# Designing a minibinder for an SCP2 domain

The target was an SCP2 sterol-binding domain-containing protein from Chloroflexota.

Target sequence: MSELVEIFEKIVGRFDASKMAGLNATVQFDLGTGNQHHLIIANGTMKHGQGMAEKADATLTMASEDFVALTKGQLNPMNAFMSGKIKVAGDMGLVMKLQSLLTG

Starting binder: SEERIVFEGRYLVIPTREGPVKVDLKKLAKEAESPEEFARILLEMTADYIKRNNPPNFDEEEFAEGMRELYRFLRQ

A model of the two together, with the target as the first chain:
């Protein structure tokens, strides 16, 4: 229904368990008011949930329009980081592992 | 409130026992002589945090590679 939900479902569909074997983690995405989403990676699967997870290993914060641009390849990840469009708290390595999945 | 490492803008903010340390990544990249030196310094600066917090998915080499990529971006 929402563009964000569709984006996260596409991310889940692109998940390749063989590249992330043994990863167990939750990543919170805070994309503005009413736009909280999380990805749960466990047992070789990835699942999308809406809202705040009970616990997250990393939190990515950015404006929803910038996140959408990032996933469409319209925003360079390194430019976005250095210009302050992306805030990452917690396990930065986890977010790095997911980078190619987020950007397609 | 939970204190975690934060990457925001040109800064990496590292919680320490004596308070947060704010690292200017752009400045550090200008001072470092190589991607390897940049990554090594940041690994050293975060080592105590990693030891204290033992983040379950932290991979030292993946972090180092990410920092070497950031260095190359900042120096292009």
């Amino acid at each position: 229904m929402s563009e964000l939900v569709e984006i996260f479902e596409k991310i889940v569909g692109r998940f390749d368990a063989s590249k992330m074997a043994g990863l167990n983690a939750t990543v919170q995405f805070d994309l503005g008011t009413g736009n909280q989403h999380h990805l749960i990676i466990a047992n070789g699967t990835m699942k999308h949930g809406q809202g705040m997870a009970e616990k997250a290993d990393a939190t990515l914060t950015m404006a929803s329009e910038d996140f959408v641009a990032l996933t469409k390849g319209q925003l360079n990840p390194m430019n976005a980081f250095m210009s302050g469009k992306i805030k990452v708290a917690g396990d930065m390595g986890l977010v790095m592992k997911l980078q190619s999945l987020l950007t397609g | 409130s939970e204190e975690r490492i934060v990457f925001e803008g040109r800064y990496l903010v590292i919680p320490t026992r004596e308070g947060p340390v704010k690292v200017d990544l752009k400045k550090l990249a200008k001072e470092a002589e190589s991607p390897e030196e940049f990554a090594r310094i940041l690994l050293e600066m975060t080592a105590d945090y990693i030891k204290r917090n033992n983040p379950p998915n932290f991979d030292e080499e993946e972090f180092a590679e990410g920092m070497r990529e950031l260095y190359r971006f900042l120096r292009q």

All structures were modeled, so every effect on binding is a prediction, not a measurement.

## The binder's first strand and the loops at the interface

The starting binder served as the first reference, the design to beat. In Arg10Leu + Phe58Met, both original loop residues only grazed the target, Arg10 at Met82 and Phe58 at Asp91. The variant ranked worse. Leu10 and Met58 packed against target Met82 and Met92, respectively, but binder Gly9 lost its backbone hydrogen bond to target Phe81, and binder Asn57 left target Leu23 and Asn24 for Asp91. The new packing may not have repaid these shifts.

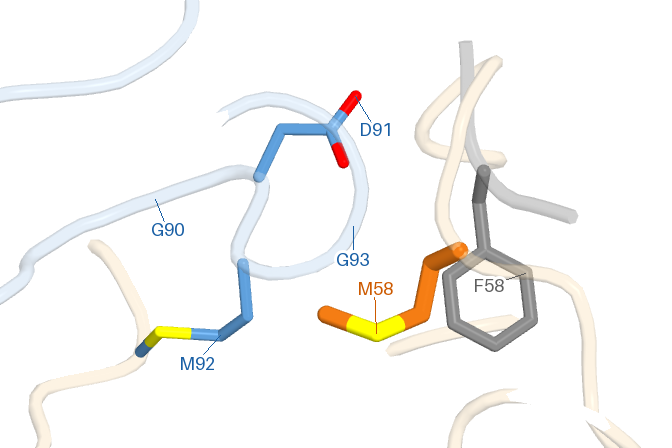
Phe58Met near target Asp91 and Met92, with the old side chain gray, the new one orange and target residues blue. Each close-up shows one of several predicted models, with close polar atoms joined by dashes; the description keeps to bonds found in a majority of the models.

Phe7Tyr + Gly9Tyr changed the first strand and the loop after it. Phe7 lay against target Phe81 and Met92 and paired its backbone with Val88, while Gly9 bonded to the Phe81 backbone. Predicted binding was far weaker. Tyr7 kept those contacts, but Tyr9 lost the bond and leaned on target Met82 and Gly84. A hydroxyl in a nonpolar site or crowding in the loop could be responsible.

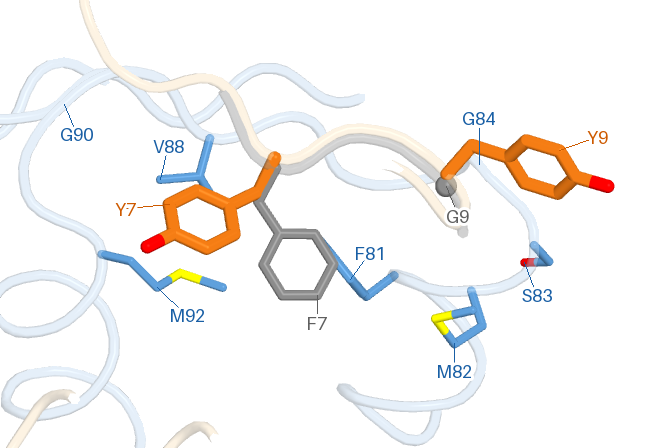
Phe7Tyr + Gly9Tyr beside target Phe81, Met82, Gly84 and Met92.

Ile5Glu replaced a residue whose backbone hydrogen-bonded to target Gly90. It ranked far worse. That bond survived, although binder Asn57 lost its bond to target Asn24. A charge probably sat poorly so close to the target's nonpolar Met92.

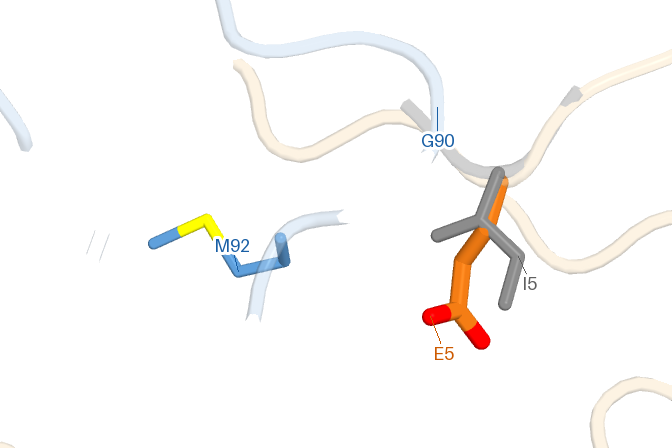
Ile5Glu near target Gly90 and Met92.

In Glu8Asp + Asp59Ser, Glu8 had rested on target Lys87, and Asp59 had brushed Lys97. The pair was predicted to impair binding. Asp8 only skimmed the surface, Ser59 made no lasting contact, and binder Gly9 lost its bond. Shorter side chains may simply have lacked the reach.

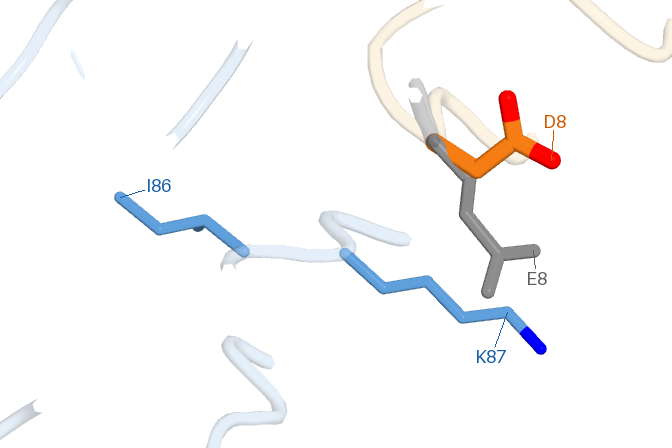
Glu8Asp beside target Ile86 and Lys87.

Asn57Lys + Glu69His altered Asn57, which touched target Leu23 and hydrogen-bonded to Asn24 and Lys97, and Glu69, which hardly met target Met78. This variant ranked far worse. His69 reached target Met96, but Lys57 kept only the Asn24 bond. A long cation perhaps fitted badly where a compact amide had bridged separate parts of the target.

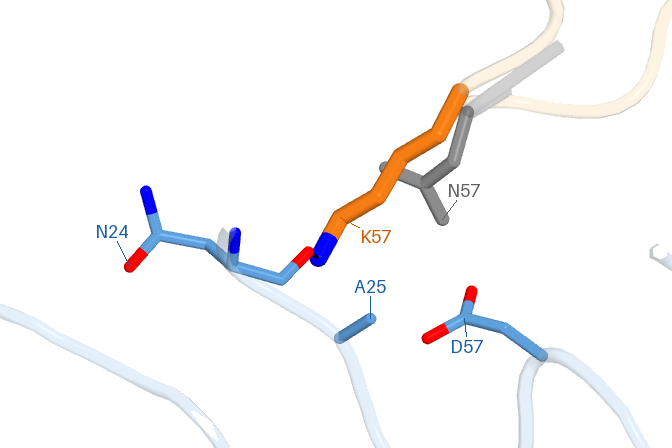
Asn57Lys near target Asn24, Ala25 and Asp57, with the old binder laid onto the new pose.

Ile5Trp returned to the residue paired with target Gly90. The variant was predicted to bind more weakly. Trp5 retained the pairing and added packing and a further hydrogen bond at Gly90, so the contacts did not explain the loss. The ring may have been too bulky.

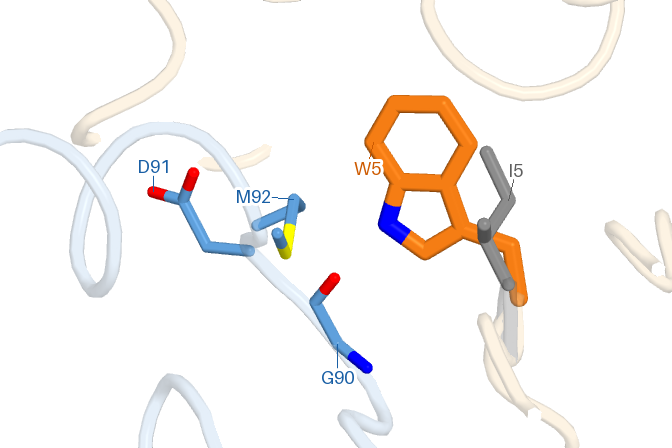
Ile5Trp beside target Gly90, Asp91 and Met92.

Val6Glu + Met67Ala changed Val6, which lay across target Lys87 and Ala89, and Met67, at the fringe of target Met92 and Met96. It ranked worse. Glu6 kept only Ala89, forming no salt bridge with Lys87, and Ala67 had no persistent contact. Losing valine's strand preference or methionine's nonpolar bulk could each have mattered.

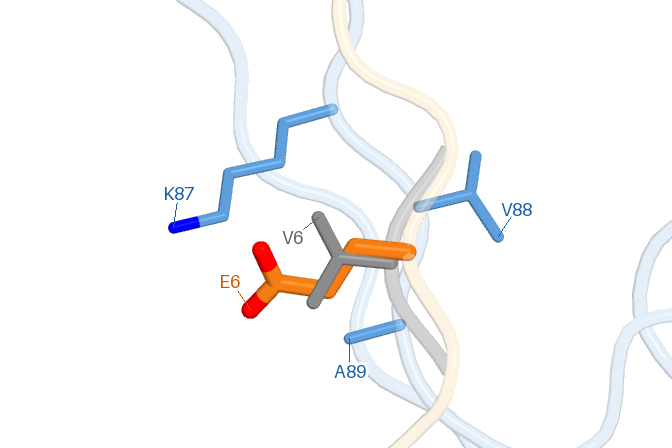
Val6Glu over target Lys87, Val88 and Ala89.

In Gly9Glu + Pro55Ile, Gly9 had bonded to the backbone of target Phe81, while Pro55 had no regular partner. The edits were predicted to impair binding greatly. Glu9 traded the bond for contact with target Gly84, Ile55 met target Asp91, and the salt bridge to target Lys97 passed from binder Glu62 to Asp59. Replacing glycine and proline may have disturbed the shapes of their loops.

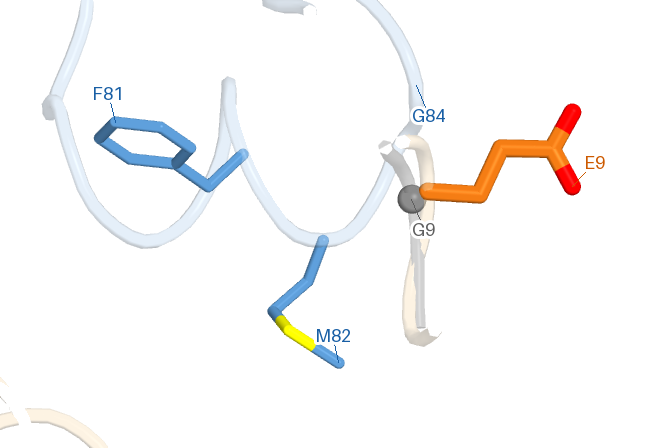
Gly9Glu near target Phe81, Met82 and Gly84.

Glu8Trp replaced the strand residue resting on target Lys87. It ranked better and became the reference. Trp8 packed against target Lys87 and Gly84 and hydrogen-bonded to the Gly84 backbone, although binder Gly9 lost its own bond. The indole likely suited this spot because it can cover a lysine's hydrocarbon stem while donating a hydrogen bond.

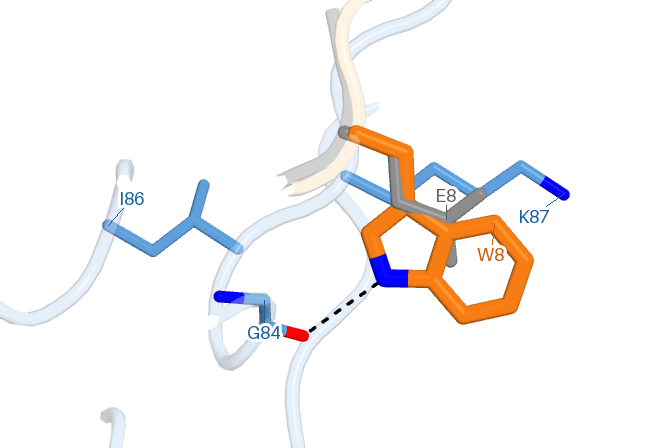
Glu8Trp beside target Gly84, Ile86 and Lys87.

## The contact with target Lys97

On the Trp8 reference, Glu62Asp shortened a residue in the binder's third helix that packed on target Lys97 and formed a salt bridge with it. Predicted binding was essentially unchanged. Asp62 kept the bridge without the packing, and binder Asn57 gained a bond to target Asp57. The acid's length seemed to matter little, and the edit was not kept.

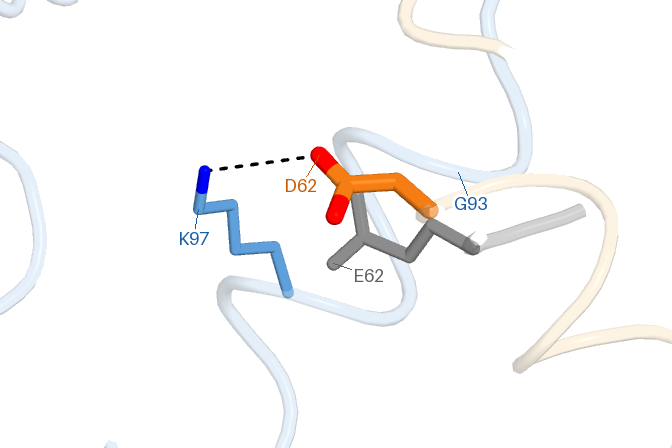
Glu62Asp near target Gly93 and Lys97.

## The binder's strand along target Phe81 to Met92

Phe7Arg replaced the ring lying between target Phe81 and Met92, on the residue paired with Val88. The variant ranked far worse. No reliable bound arrangement emerged, probably because a charged group could not substitute in this hydrophobic site.

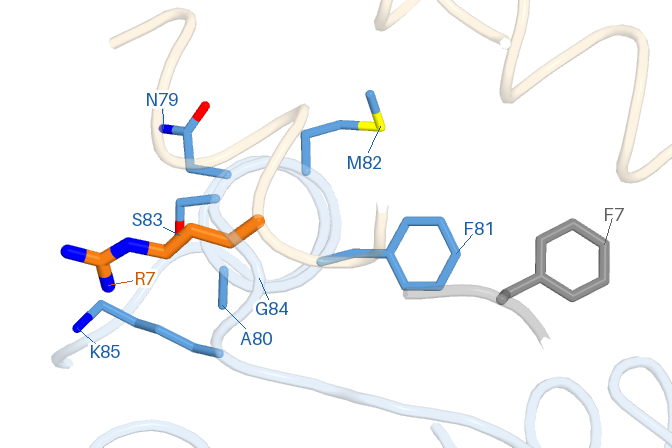
Phe7Arg near target Phe81 and Met82, with the variant laid onto the earlier design's pose.

Gly9Asp changed a residue that now only brushed target Phe81, Met82, Gly84 and Ile86. It was predicted to impair binding. Asp9 pressed on Gly84, but this loop may need glycine's small size or backbone freedom.

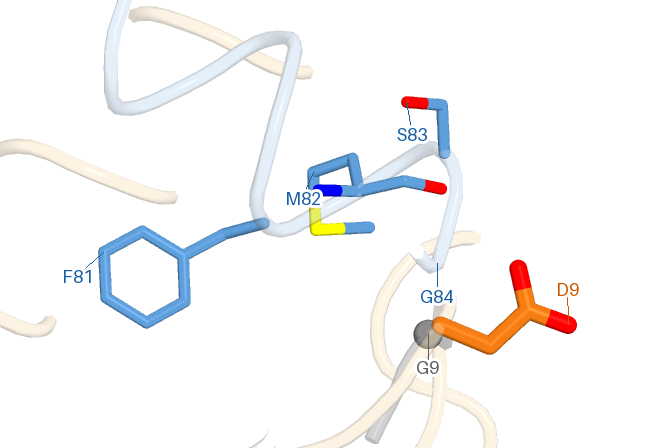
Gly9Asp beside target Phe81, Met82 and Gly84.

Gly9Ala + Arg10Gln altered that glycine and its neighbor, which lightly touched target Met82. The pair ranked far worse. Gln10 remained peripheral, and Ala9 even restored the backbone bond to target Phe81, leaving the drop unexplained by contacts. A preference for glycine would fit, but the edits were not separated.

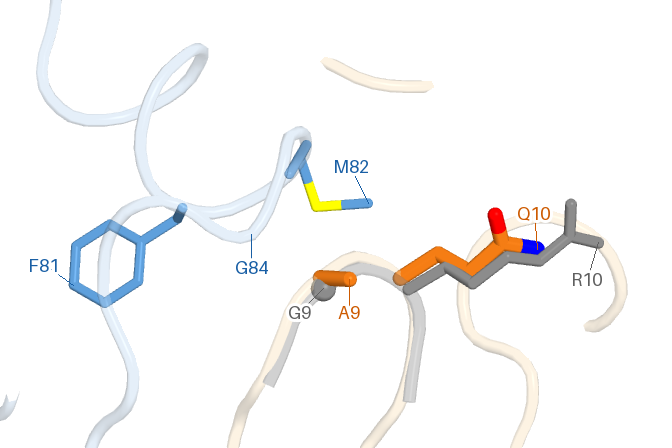
Gly9Ala + Arg10Gln near target Phe81, Met82 and Gly84.

Ile5Val trimmed the residue paired with target Gly90. It ranked about level with the reference and was not retained. Val5 kept the pairing and touched target Met92, while binder Phe7 lost contact with that methionine. Alongside the glutamate and tryptophan results, this suggested a preference for a modest, β-branched nonpolar residue.

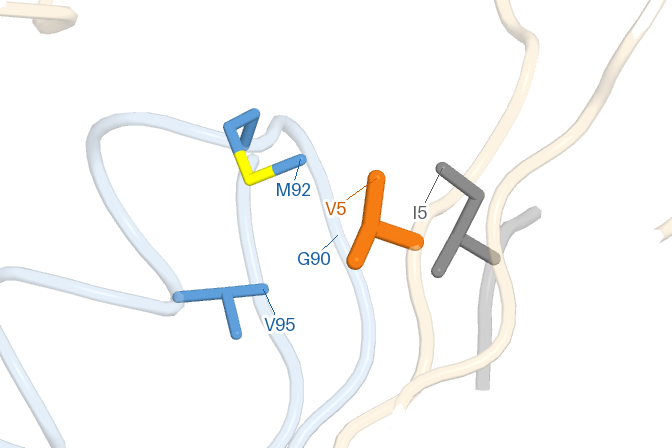
Ile5Val near target Gly90, Met92 and Val95.

In Arg4His + Pro56Ile, Arg4 had hydrogen-bonded to target Thr59 and the Ala56 backbone and lain along Ala89 and Gly90. Pro56 had scarcely reached target Asp57. The variant was predicted to bind far more weakly. His4 kept only Gly90, and Ile56 grazed target Asn24. Arginine's reach was probably missed, though losing proline's rigidity could also have contributed.

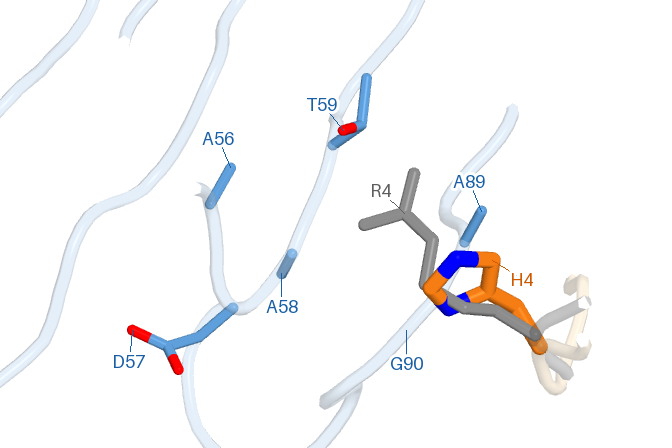
Arg4His among target Ala56, Thr59, Ala89 and Gly90.

## The binder's third helix and the target's methionines

Ile5Val + Phe73Tyr combined the valine beside target Gly90 with an edit to a helix residue packed against target Met78, Asn79 and Met82. The ranking was about the same, and neither edit was kept. Val5 preserved the backbone pairing, while Tyr73 stayed on both methionines and hydrogen-bonded to Asn79. That bond may have merely offset the cost of removing water from the hydroxyl.

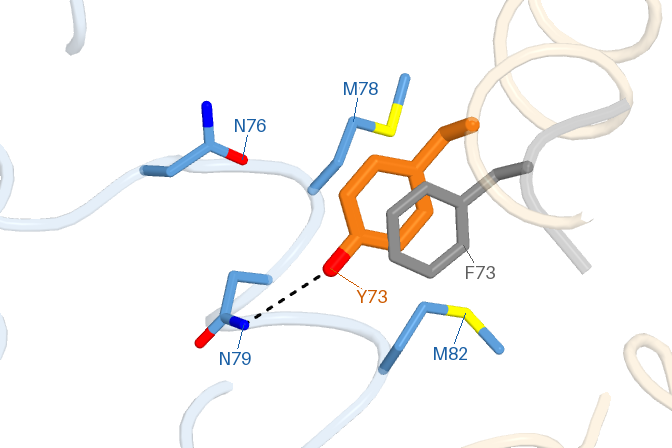
Phe73Tyr beside target Met78, Asn79 and Met82.

Phe7Leu + Leu70Ile changed Phe7, seated on target Phe81 and Met92, and Leu70, which in the reference packed on target Met82. The pair was predicted to improve binding and became the reference. Leu7 kept the old contacts, including the backbone bond to target Val88, while Ile70 spanned target Met78, Met82 and Met96. Broader nonpolar coverage was a plausible cause, but neither edit was tested alone.

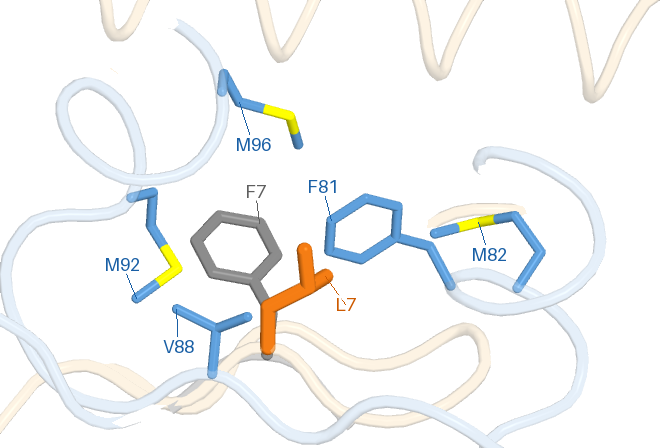
Phe7Leu among target Phe81, Val88, Met92 and Met96.

Leu7Phe + Glu62Ile reversed the edit beside target Phe81 and Met92 and replaced the glutamate that touched target Gly93 and formed a salt bridge with Lys97. This variant ranked better and became the reference. Phe7 made the same contacts as leucine, Ile62 packed on Gly93 and Lys97, and binder Ile70 now reached target Phe81. The salt bridge was evidently dispensable here. The gain could have come from nonpolar contact with the lysine's stem, the restored ring, or both.

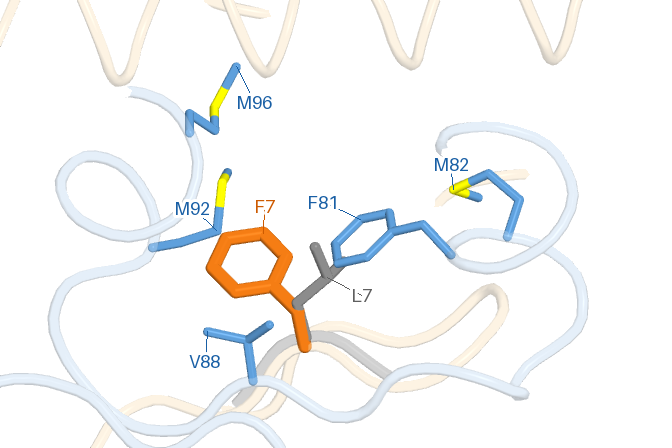
Leu7Phe among target Phe81, Val88, Met92 and Met96.

Ile62Leu + Phe73Lys changed the isoleucine on target Gly93 and Lys97 and the ring covering target Met78, Asn79 and Met82. Weaker binding was predicted, so the reference stood. Leu62 added target Leu94, but Lys73 kept only Met78, and binder Asn57 left target Leu23 and Asn24. Exchanging a ring for a charge over the methionines was a likely cost, though leucine may have contributed.

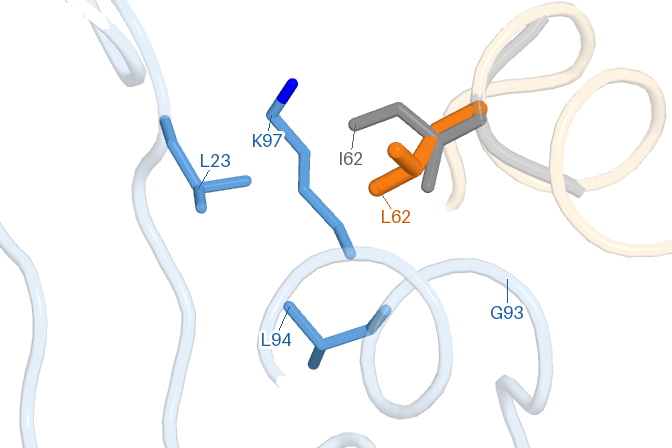
Ile62Leu near target Gly93, Leu94 and Lys97, with the old binder laid onto the new pose.

## The whole interface

The best design carried Glu8Trp + Glu62Ile + Leu70Ile, with Phe7 restored. It ranked far better than the starting binder, and its interface was predicted with confidence.

Best binder: SEERIVFWGRYLVIPTREGPVKVDLKKLAKEAESPEEFARILLEMTADYIKRNNPPNFDEEIFAEGMREIYRFLRQ

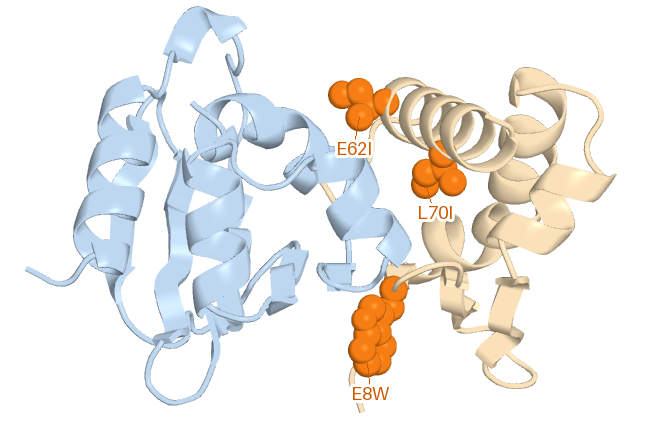
The final complex, with the target pale blue, the binder pale orange and side chains that differ from the start as orange spheres.

The predictions favored a binder strand paired with the target backbone, through binder position 5 to target Gly90 and position 7 to target Val88. Along this stretch they favored isoleucine or valine at 5, phenylalanine or leucine at 7 against target Phe81 and Met92, and tryptophan at 8 over target Gly84 and Lys87. Trp8 was the only improvement shown by a single edit. Arg4, Val6 and Asn57 of the binder also appeared worth keeping, although each was changed only alongside another residue.

On the binder's third helix, the predictions favored nonpolar side chains: Ile70, Leu74 and an aromatic residue at 73 covering the target patch around Met78 and Met82, and Ile62 against target Gly93 and Lys97. They disfavored charge at binder positions 5 and 7, and probably 73, as well as a large ring at 5 and every tested replacement of Gly9. Extra contacts alone did not ensure tighter predicted binding, and side chains seemed to do best when their size and polarity matched the surface beneath them.